# Reading a Nanobody Interface on a GFA Family Protein

The target is a GFA family protein from *Lysobacter enzymogenes*, and the binder is a nanobody. Everything here, structures and outcomes alike, is computed; nothing has been measured in an assay. Each variant is compared with the template, the best design so far, and replaces it only if predicted to bind better. Residue numbers simply count along each chain, so they differ from standard antibody schemes.

Target sequence: MRTSLARNDVTESAIRGTCHCGTVEIVLATFPSTITECNCSLCRRYGVLWAYVEADQVLELPDPGLTDAYAWNGQNVDFLRCRDCGCITHWVPRKKGRTSRGINARIFDPELVAQSKRIFRDGANK

Starting nanobody sequence: QVQLQESGGGLVQAGSSLRLACAATGSDFSLYVMGWYRQAPGKQRGMVAIINIFGRTHYADSVKGRFTISRDNAKNTVYLQMNSLKPEDTATYYCHARFHLPGSTSGTYYTYWGQGTQVTVSS

A model of the two together, with the target as the first chain:
């Protein structure tokens, strides 16, 4: 007898963040203990707090068809936002071989953000 | 207890159409982002299509213009209409449901997978 089973796909320790409408989900193995406020011209307009992670810490990223990209200033990274609600979700590097990611910490439970050490990055003077 | 049951898979020739259905029981799935994912042997599972709680749809680039996802919340059923099938669409197709409350500040997350249905497209 074959049964259809439905269950959670990832472990209970995984940390999930979503855009407001739910279209984009990002799943992390752990939530970073530090989050970064960057004052560069783009980041200050986004109002985002960056959780910088390596690719192996990211259990799930959204399919590229769920997001739109914006690149500026040397075009080193793609800044991604939900195609539906416009929430800024993450950036990915444009160069092959780079494994770093920036994840918008504010798409996660606000208590995780409140527990993390906030640090400042002077991106306006780079 | 939540259950997802896929149906409608099979063996077809390239250029044919199939319609997959995923019947959901055990919860009100109008509050779920529903989707279809697929996995071919030796490859990672990938998104095919999703439909969010507001009815907006999104597709992987490889299927845009050929596949259509839809939902009937009264029947707790999500569908995938697959037109112009290609051999590269051959895979096990999985129904996926993810709970989402846009007004909630706490992340209570429930996700569910179906058992999968095989789609095989011969040239």
């Amino acid at each position: 007898m074959r049964t259809s089973l439905a269950r959670n796909d990832v472990t209970e320790s995984a940390i999930r963040g979503t855009c407001h409408c739910g279209t984009v989900e990002i799943v992390l193995a752990t939530f970073p203990s530090t989050i970064t406020e960057c004052n560069c011209s783009l980041c200050r307009r986004y109002g985002v707090l960056w959780a910088y992670v390596e690719a192996d810490q990211v259990l799930e990223l959204p399919d590229p068809g769920l997001t739109d990209a914006y690149a500026w200033n040397g075009q080193n990274v793609d800044f991604l936002r939900c195609r539906d609600c416009g929430c800024i979700t993450h950036w990915v590097p444009r160069k092959k071989g780079r494994t770093s990611r920036g994840i918008n910490a504010r798409i996660f439970d606000p208590e995780l953000v409140a527990q993390s050490k906030r640090i400042f990055r002077d991106g306006a003077n780079k | 207890q939540v259950q997802l049951q896929e149906s409608g898979g099979g063996l077809v020739q390239a250029g044919s159409s199939l319609r997959l259905a995923c019947a959901a029981t055990g919860s009100d799935f109008s509050l779920y982002v529903m989707g279809w994912y697929r996995q071919a042997p030796g490859k990672q599972r990938g998104m095919v299509a999703i439909i969010n709680i507001f009815g907006r749809t999104h597709y992987a680039d490889s299927v845009k213009g050929r596949f259509t996802i839809s939902r009937d919340n009264a029947k707790n059923t999500v569908y995938l209409q697959m037109n112009s099938l290609k051999p590269e669409d051959t895979a096990t197709y999985y129904c996926h449901a993810r709970f989402h409350l846009p007004g909630s500040t706490s992340g209570t997350y429930y996700t569910y997978w179906g058992q999968g249905t095989q789609v095989t497209v011969s040239s």

In the modelled complex, the nanobody sits over the target's R16–E25 stretch and the surfaces beside it. From CDR1, V33 rests against the target's G22. In CDR2, I50 and H58 contact T23 and L66, N52 hydrogen-bonds to T23 and D84, F54 lies against C21, and R56 and H58 both meet D84. CDR3 covers the rest: R98 forms a salt bridge with E25 and hydrogen-bonds to the backbone of G22, H100 does the same to the backbones of H20 and G22, P102 uses its own backbone to bond H20, and Y109 contacts R16. Framework residues fill in the edges: M47 meets D63 and L66, Q115 touches S4, and K64 lies near R83, a target residue of like charge.

## 1. I50L + T111D

This variant combines a CDR2 mutation, I50L, with one late in CDR3, T111D. It is annotated as affinity-enhancing by the prediction, and it becomes the template. I50 already contacts the target's T23 and L66, and L50 keeps both. The visible change is at position 111, where T111 only grazes N8 and R16, while D111 forms a salt bridge with R7. The new charge pair is a likely contributor, though the two mutations are not separated.

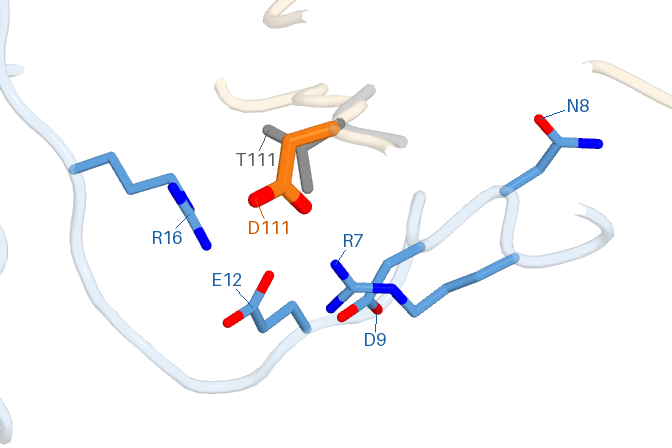
T111D in close-up, with the old side chain gray, the new one orange, and target residues including R7, N8 and R16 blue. Throughout, dashed lines are the polar contacts of just the one model drawn; the text goes by what most predictions agree on, which may be fewer bonds.

## 2. V33I + G107L + D111T

Here V33I in CDR1 joins two CDR3 mutations, G107L and D111T. As a result of the three together, predicted affinity toward the target is lost, and the template stands. I33 still rests on G22. L107 gives up the slight contact G107 had with D109, and L50 loses touch with T23. T111 merely brushes A6 and R7, although neighbouring Y110 now leans on R7. Losing the negative charge opposite R7 may be part of the cost.

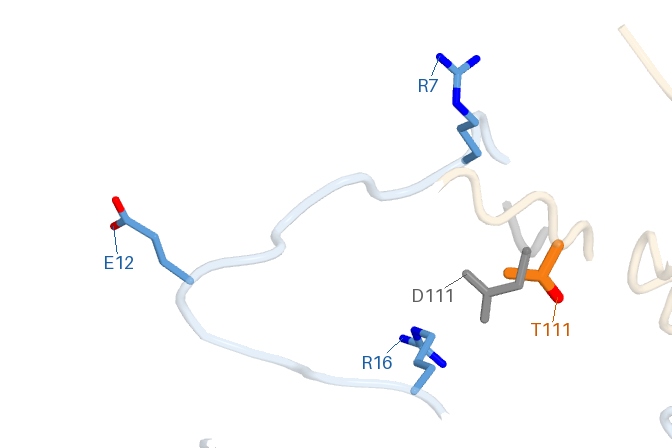
D111T in close-up, with the target's R7, E12 and R16.

## 3. H58F + R98G + P102N

This variant changes H58 in CDR2 and both R98 and P102 in CDR3. Note: the trio is expected to weaken the complex with the target severely, so the template is kept. In the template, H58 contacts T23, L66, R83 and D84 and hydrogen-bonds to D84; R98 holds E25 and the backbone of G22; P102 touches H20. The model gives no trustworthy placement for the variant, so its new contacts can't be read. G98 has no side chain to pair with E25, which is probably one part of the damage.

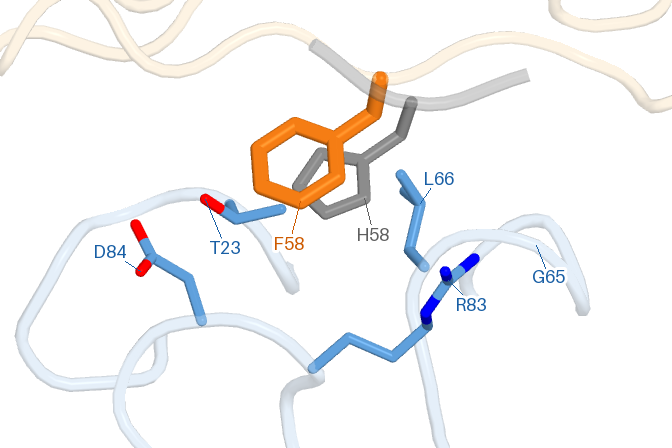
H58F in close-up, with the target's T23, G65, L66, R83 and D84.

## 4. L50I + T105S + D111T

L50I and D111T return two positions to their starting residues, and T105S trims a CDR3 side chain. It would seem that this combination leaves predicted affinity for the target lower, and the template does not change. I50 keeps L66 but loses T23, S105 loses the contact T105 made with P110, and T111 only skims R7 and N8 where D111 had its salt bridge. The whole pose also shifts, which blurs the comparison. The missing charge pair is again a reasonable suspect.

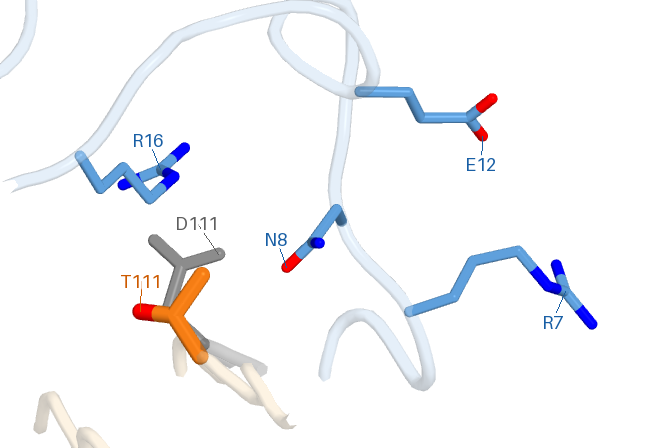
D111T in close-up, with the target's R7, N8, E12 and R16.

## 5. F54Y + T105P + G107P

F54Y adds a hydroxyl to a CDR2 aromatic ring, while T105P and G107P put two prolines into CDR3. After these mutations, the binder is predicted to show parity in affinity with the running best, so it does not replace the template. Y54 still lies against C21. P105 makes only light contact with D109 and P110, P107 loses its faint touch on D109, and L50 loses T23. Tyrosine keeps the aromatic ring of phenylalanine, which probably explains why position 54 accepts it.

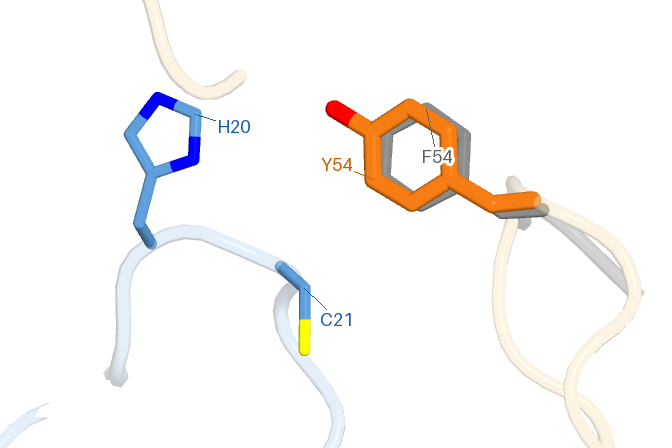
F54Y in close-up, with the target's H20 and C21.

## 6. T105L + T108V + D111S

All three mutations lie in CDR3. The variant is annotated as affinity-preserving by the prediction, and the template remains in place. L105 meets P110 more weakly than T105 did, and position 108 has no steady target contact before or after. S111 gives up the salt bridge with R7, but its backbone hydrogen-bonds to N8. That new bond may offset the lost charge pair, which suggests that the acid at 111 is helpful rather than indispensable.

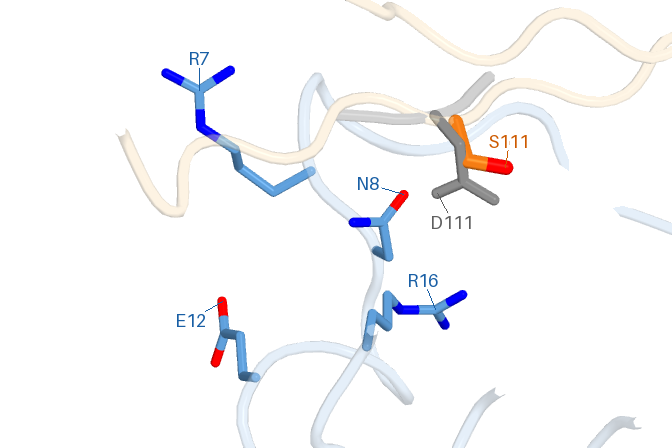
D111S in close-up, with the target's R7, N8, E12 and R16.

## 7. L50R + N52H + Y110R

Two CDR2 mutations, L50R and N52H, are combined with Y110R in CDR3. As a result, predicted affinity toward the target is lost by a wide margin, and the template is retained. L50 normally sits on T23 and L66, N52 hydrogen-bonds to T23 and D84, and Y110 touches N8. No reliable pose emerges for the variant, so none of the replacements can be assigned contacts. A charged arginine is a poor match for the greasy side chain of L66, a likely share of the problem.

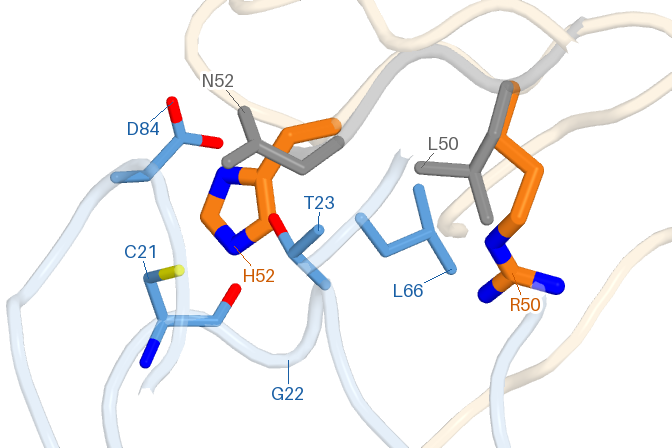
N52H and L50R in close-up, with the variant laid onto the earlier design's pose beside the target's C21, G22, T23, L66 and D84.

## 8. T57A + G107I + T108V

This variant changes T57 in CDR2 and G107 and T108 in CDR3. Note: the set is expected to strengthen the complex with the target, and it is now the template. The contacts say little about why. Positions 57 and 108 have no steady target contact in either design, and I107 touches D109 as lightly as G107 did. The gain therefore belongs to the set, without an explanation visible at the interface.

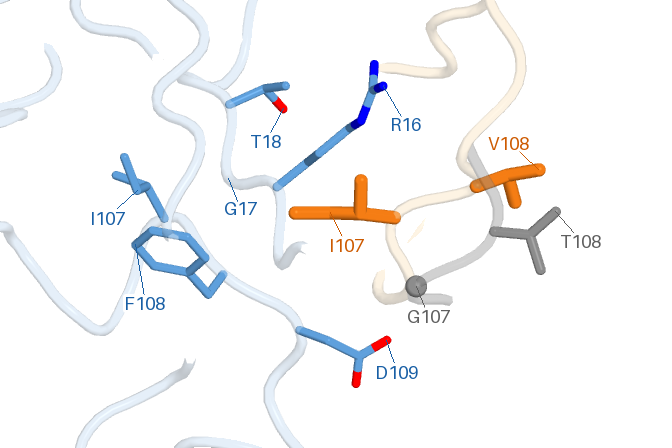
G107I and T108V in close-up, with the old binder laid onto the new pose beside target residues including R16, G17, F108 and D109.

## 9. T105L + I107E + Y109W

Three CDR3 positions change: T105L, I107E and Y109W. It would seem that they leave predicted affinity for the target lower, so the template carries on. L105 loses its light contact with P110. W109 spreads over R16, G17 and T18 but gives up Y109's hydrogen bond to the backbone of R16. E107 presses against D109, while Y112 picks up L5. Setting one acid against another is probably unfavourable, and the added contacts elsewhere do not make up the difference.

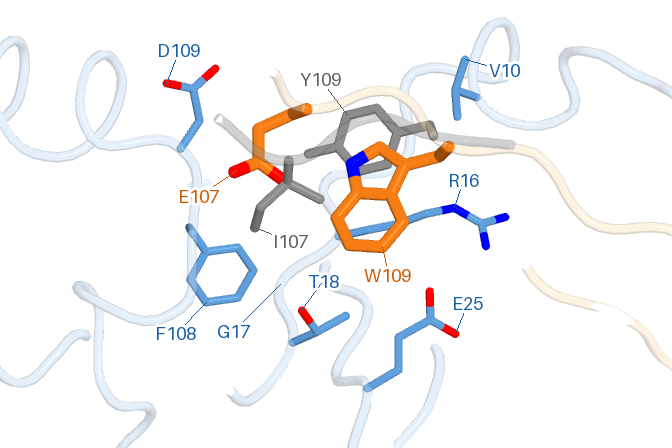
Y109W and I107E in close-up, with target residues including R16, G17, T18 and D109.

## 10. L50F + F54W + I107D

L50F and F54W enlarge two CDR2 side chains, and I107D places an acid in CDR3. After these mutations, the binder is predicted to show a large loss in affinity relative to the running best, which is left as it was. The template has L50 on T23 and L66, F54 on C21, and I107 lightly touching D109. The variant has no dependable pose to compare. D107 would bring a second negative charge towards D109, a plausible penalty, but the larger CDR2 rings may matter just as much.

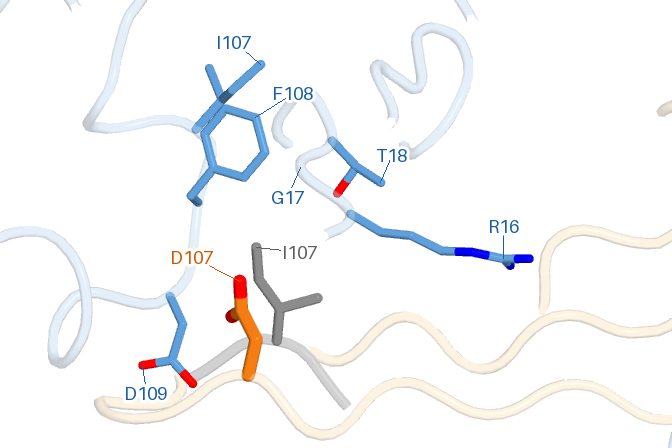
I107D in close-up, with target residues including R16, G17, F108 and D109.

## 11. L50I + A57T + D111T

Each mutation here restores a residue from the starting design: L50I and A57T in CDR2, D111T in CDR3. The variant is annotated as affinity-lowering by the prediction, and the template holds. I50 retains L66 but loses T23, as it did in trial 4. Position 57 touches nothing steadily either way. In this template D111 only grazes R16, and T111 grazes N8 and D9 instead, so a broken salt bridge cannot be the explanation this time. The lost T23 contact is the clearest change on view.

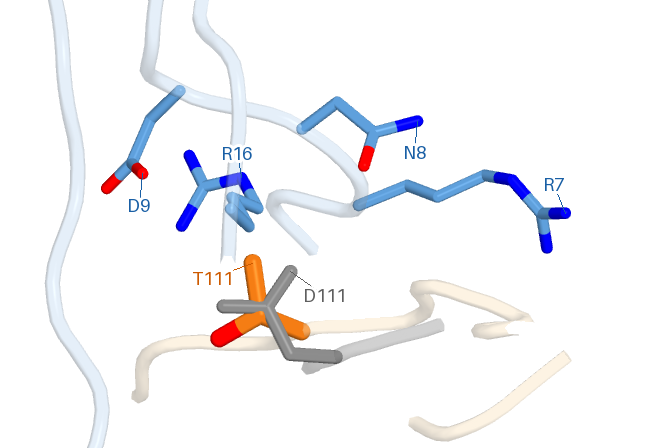
D111T in close-up, with the target's R7, N8, D9 and R16.

## 12. R98V + S106A + Y109L

Three CDR3 side chains change: R98V, S106A and Y109L. As a result, predicted affinity toward the target is lost, and heavily; the template stays. R98's salt bridge with E25 and its hydrogen bond to the backbone of G22 both vanish, leaving V98 with a faint touch on E25. A106 loses a slight contact with D109, and L109 loses the hydrogen bond to R16 and most of the contact there. An uncharged valine cannot pair with E25, probably a major part of the loss.

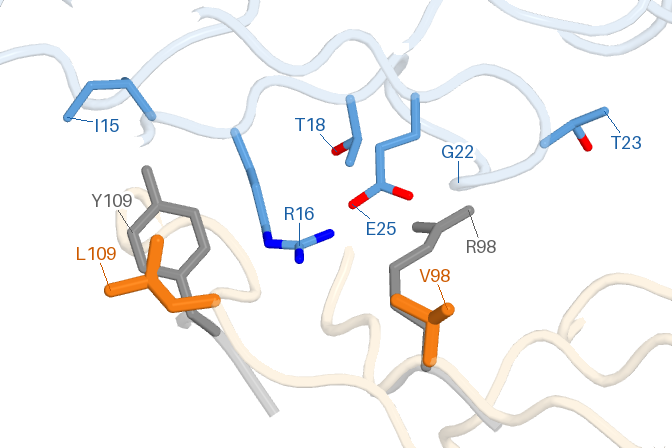
Y109L and R98V in close-up, with target residues including R16, G22 and E25.

## 13. D28L + R56N + S106Y

One mutation falls in each CDR: D28L, R56N and S106Y. Note: together they are expected to strengthen the complex with the target, and this variant takes over as the template. Position 28 has no steady target contact before or after. N56 swaps R56's salt bridge with D84 for a hydrogen bond to the same residue. Y106 reaches D109, P110 and E111 and hydrogen-bonds to E111, where S106 barely met D109; I107's backbone also bonds D109. The larger side chain at 106 likely helps, though no variant isolates it.

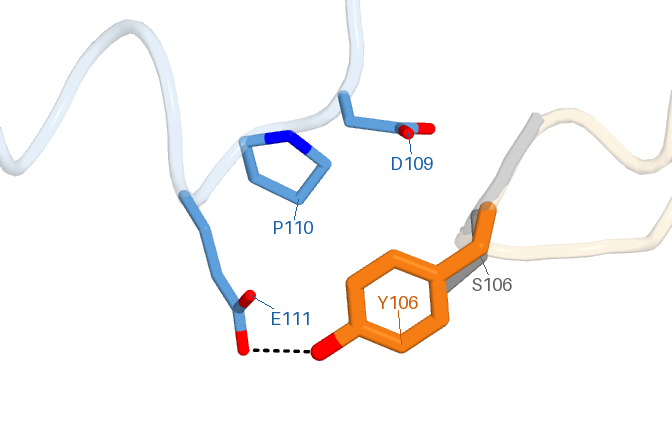
S106Y in close-up, with the target's D109, P110 and E111.

## 14. F54D + Y109N

F54D in CDR2 is paired with Y109N in CDR3. It would seem that the pair leaves predicted affinity for the target far lower, and the template is unchanged. D54 loses C21 altogether. N109 abandons R16 and hydrogen-bonds to the backbones of T11 and A14. H58 gains a hydrogen bond to D84 just as N56 loses its own, I107 picks up R16, and P102 lets go of H20. Both mutations remove an aromatic ring, which is probably costly, but their shares can't be divided.

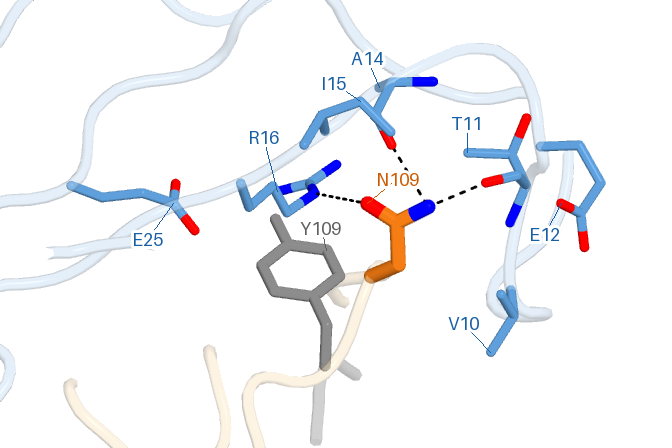
Y109N in close-up, with target residues including T11, A14 and R16.

## 15. P102Y + Y106V + Y109W

This variant changes P102, Y106 and Y109, all in CDR3. After these mutations, the binder is predicted to show a severe loss in affinity relative to the running best, which goes forward unaltered. Y102 scarcely meets H20 and loses the backbone hydrogen bond. V106 drops D109, P110 and E111. W109 contacts V10, T11 and R16 without a hydrogen bond to R16. The pose moves too: H100 loses both of its bonds, I107 leaves G17, and R98 gains a bond to the backbone of T23. Valine is smaller than tyrosine and lacks its hydroxyl, so Y106V is likely one contributor.

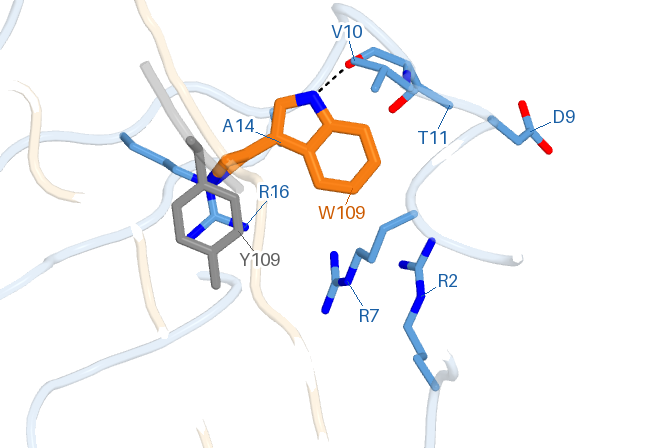
Y109W in close-up, with the old binder laid onto the new pose beside target residues including V10, T11 and R16.

## 16. T105N + I107L + Y109F

Three CDR3 mutations come together: T105N, I107L and Y109F. The variant is annotated as affinity-preserving by the prediction, so the template is not replaced. N105 still brushes P110. L107 keeps F108 but loses G17 and the backbone bond to D109, and Y106 loses its bond to E111. F109 has no hydroxyl to bond R16, yet it rests on R16 and T18. Keeping the aromatic ring at 109 seems to be enough here.

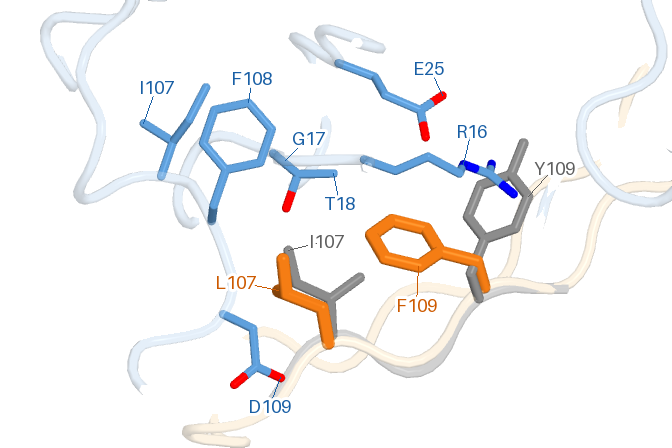
I107L and Y109F in close-up, with target residues including R16, T18, F108 and D109.

## 17. R98K + I107L + Y109I

R98K keeps a positive charge in CDR3, beside I107L and Y109I. As a result, predicted affinity toward the target is lost by a large margin, and the template persists. K98 retains the salt bridge with E25 and the bond to the backbone of G22, but not R98's broader contact with E25. L107 keeps its neighbours and backbone bond. I109 touches R16 and T18, as F109 did, but has no aromatic ring. H100 gains T18 and loses its bond to G22, while Y106 loses P110 and its bond to E111. Since I107L also appears in trial 16 without a loss, suspicion falls on R98K, Y109I or both.

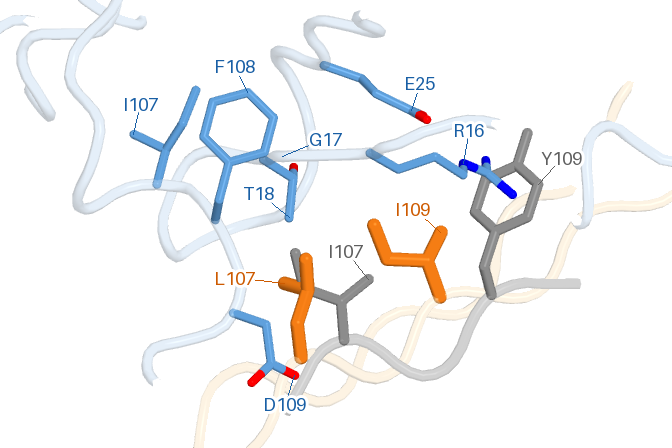
I107L and Y109I in close-up, with target residues including R16, T18, F108 and D109.

## 18. V33T + I107L + Y109N

V33T in CDR1 joins I107L and Y109N in CDR3. Note: this set is expected to weaken the complex with the target greatly, and the template keeps its place. T33 barely reaches G22. L107 holds F108 but not G17 or the bond to D109. N109 still touches R16 without bonding to it. H58 gains a bond to D84 while N56 loses one, and Y106 loses P110 and its bond to E111. Asparagine lacks tyrosine's aromatic ring, a likely part of the loss, with V33T a possible partner.

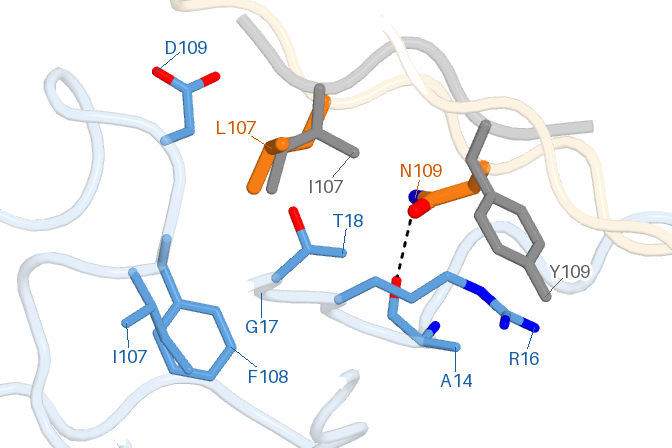
I107L and Y109N in close-up, with target residues including R16, G17, F108 and D109.

## The final design

The overall best is the variant from trial 13, predicted to bind far better than the starting design. It carries D28L, I50L, R56N, T57A, S106Y, G107I, T108V and T111D.

Final nanobody sequence: QVQLQESGGGLVQAGSSLRLACAATGSLFSLYVMGWYRQAPGKQRGMVALINIFGNAHYADSVKGRFTISRDNAKNTVYLQMNSLKPEDTATYYCHARFHLPGSTYIVYYDYWGQGTQVTVSS

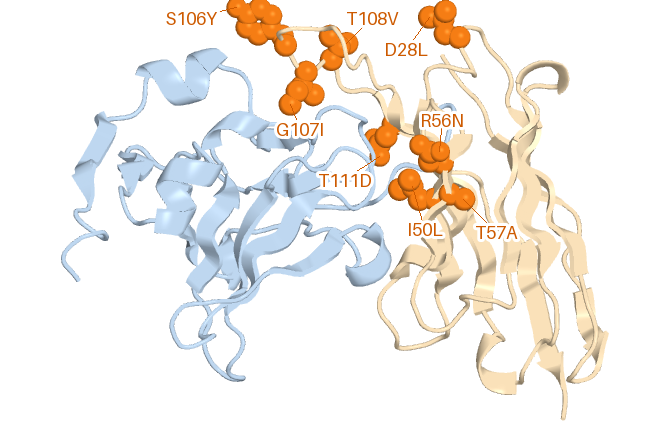
The whole final complex, with the target pale blue, the binder pale orange, and side chains that differ from the start shown as orange spheres.

## What this target wants from a binder

The predictions favor a positive charge facing the target's E25, and specifically arginine at 98: glycine, valine and even lysine all appear in variants with large losses, though never alone. At 109 they favor an aromatic ring over R16. Phenylalanine holds parity, while leucine, isoleucine and asparagine accompany large losses. Tryptophan also appears only in losing variants, so a ring by itself may not suffice.

In CDR2, a medium-sized hydrophobic residue suits position 50, against T23 and L66. Leucine looks better than isoleucine, and arginine and phenylalanine both occur in variants that fare far worse. Position 54 wants an aromatic ring on C21; tyrosine is tolerated, but tryptophan and aspartate come with large losses. N52 and H58, which face T23 and D84, are best left alone, as is P102 beside H20, since every variant that changes them fares far worse. V33 also looks best kept.

Around D109, P110 and E111, a large side chain able to hydrogen-bond, such as tyrosine at 106, looks favorable. Position 107 suits isoleucine and can accept leucine, but acids there face D109 and are best avoided. At 111, near R7 and R16, aspartate is a sound choice: serine holds parity, while threonine recurs in losing variants. Most of these mutations were made in groups, so each preference is a lead to examine singly, not a settled rule.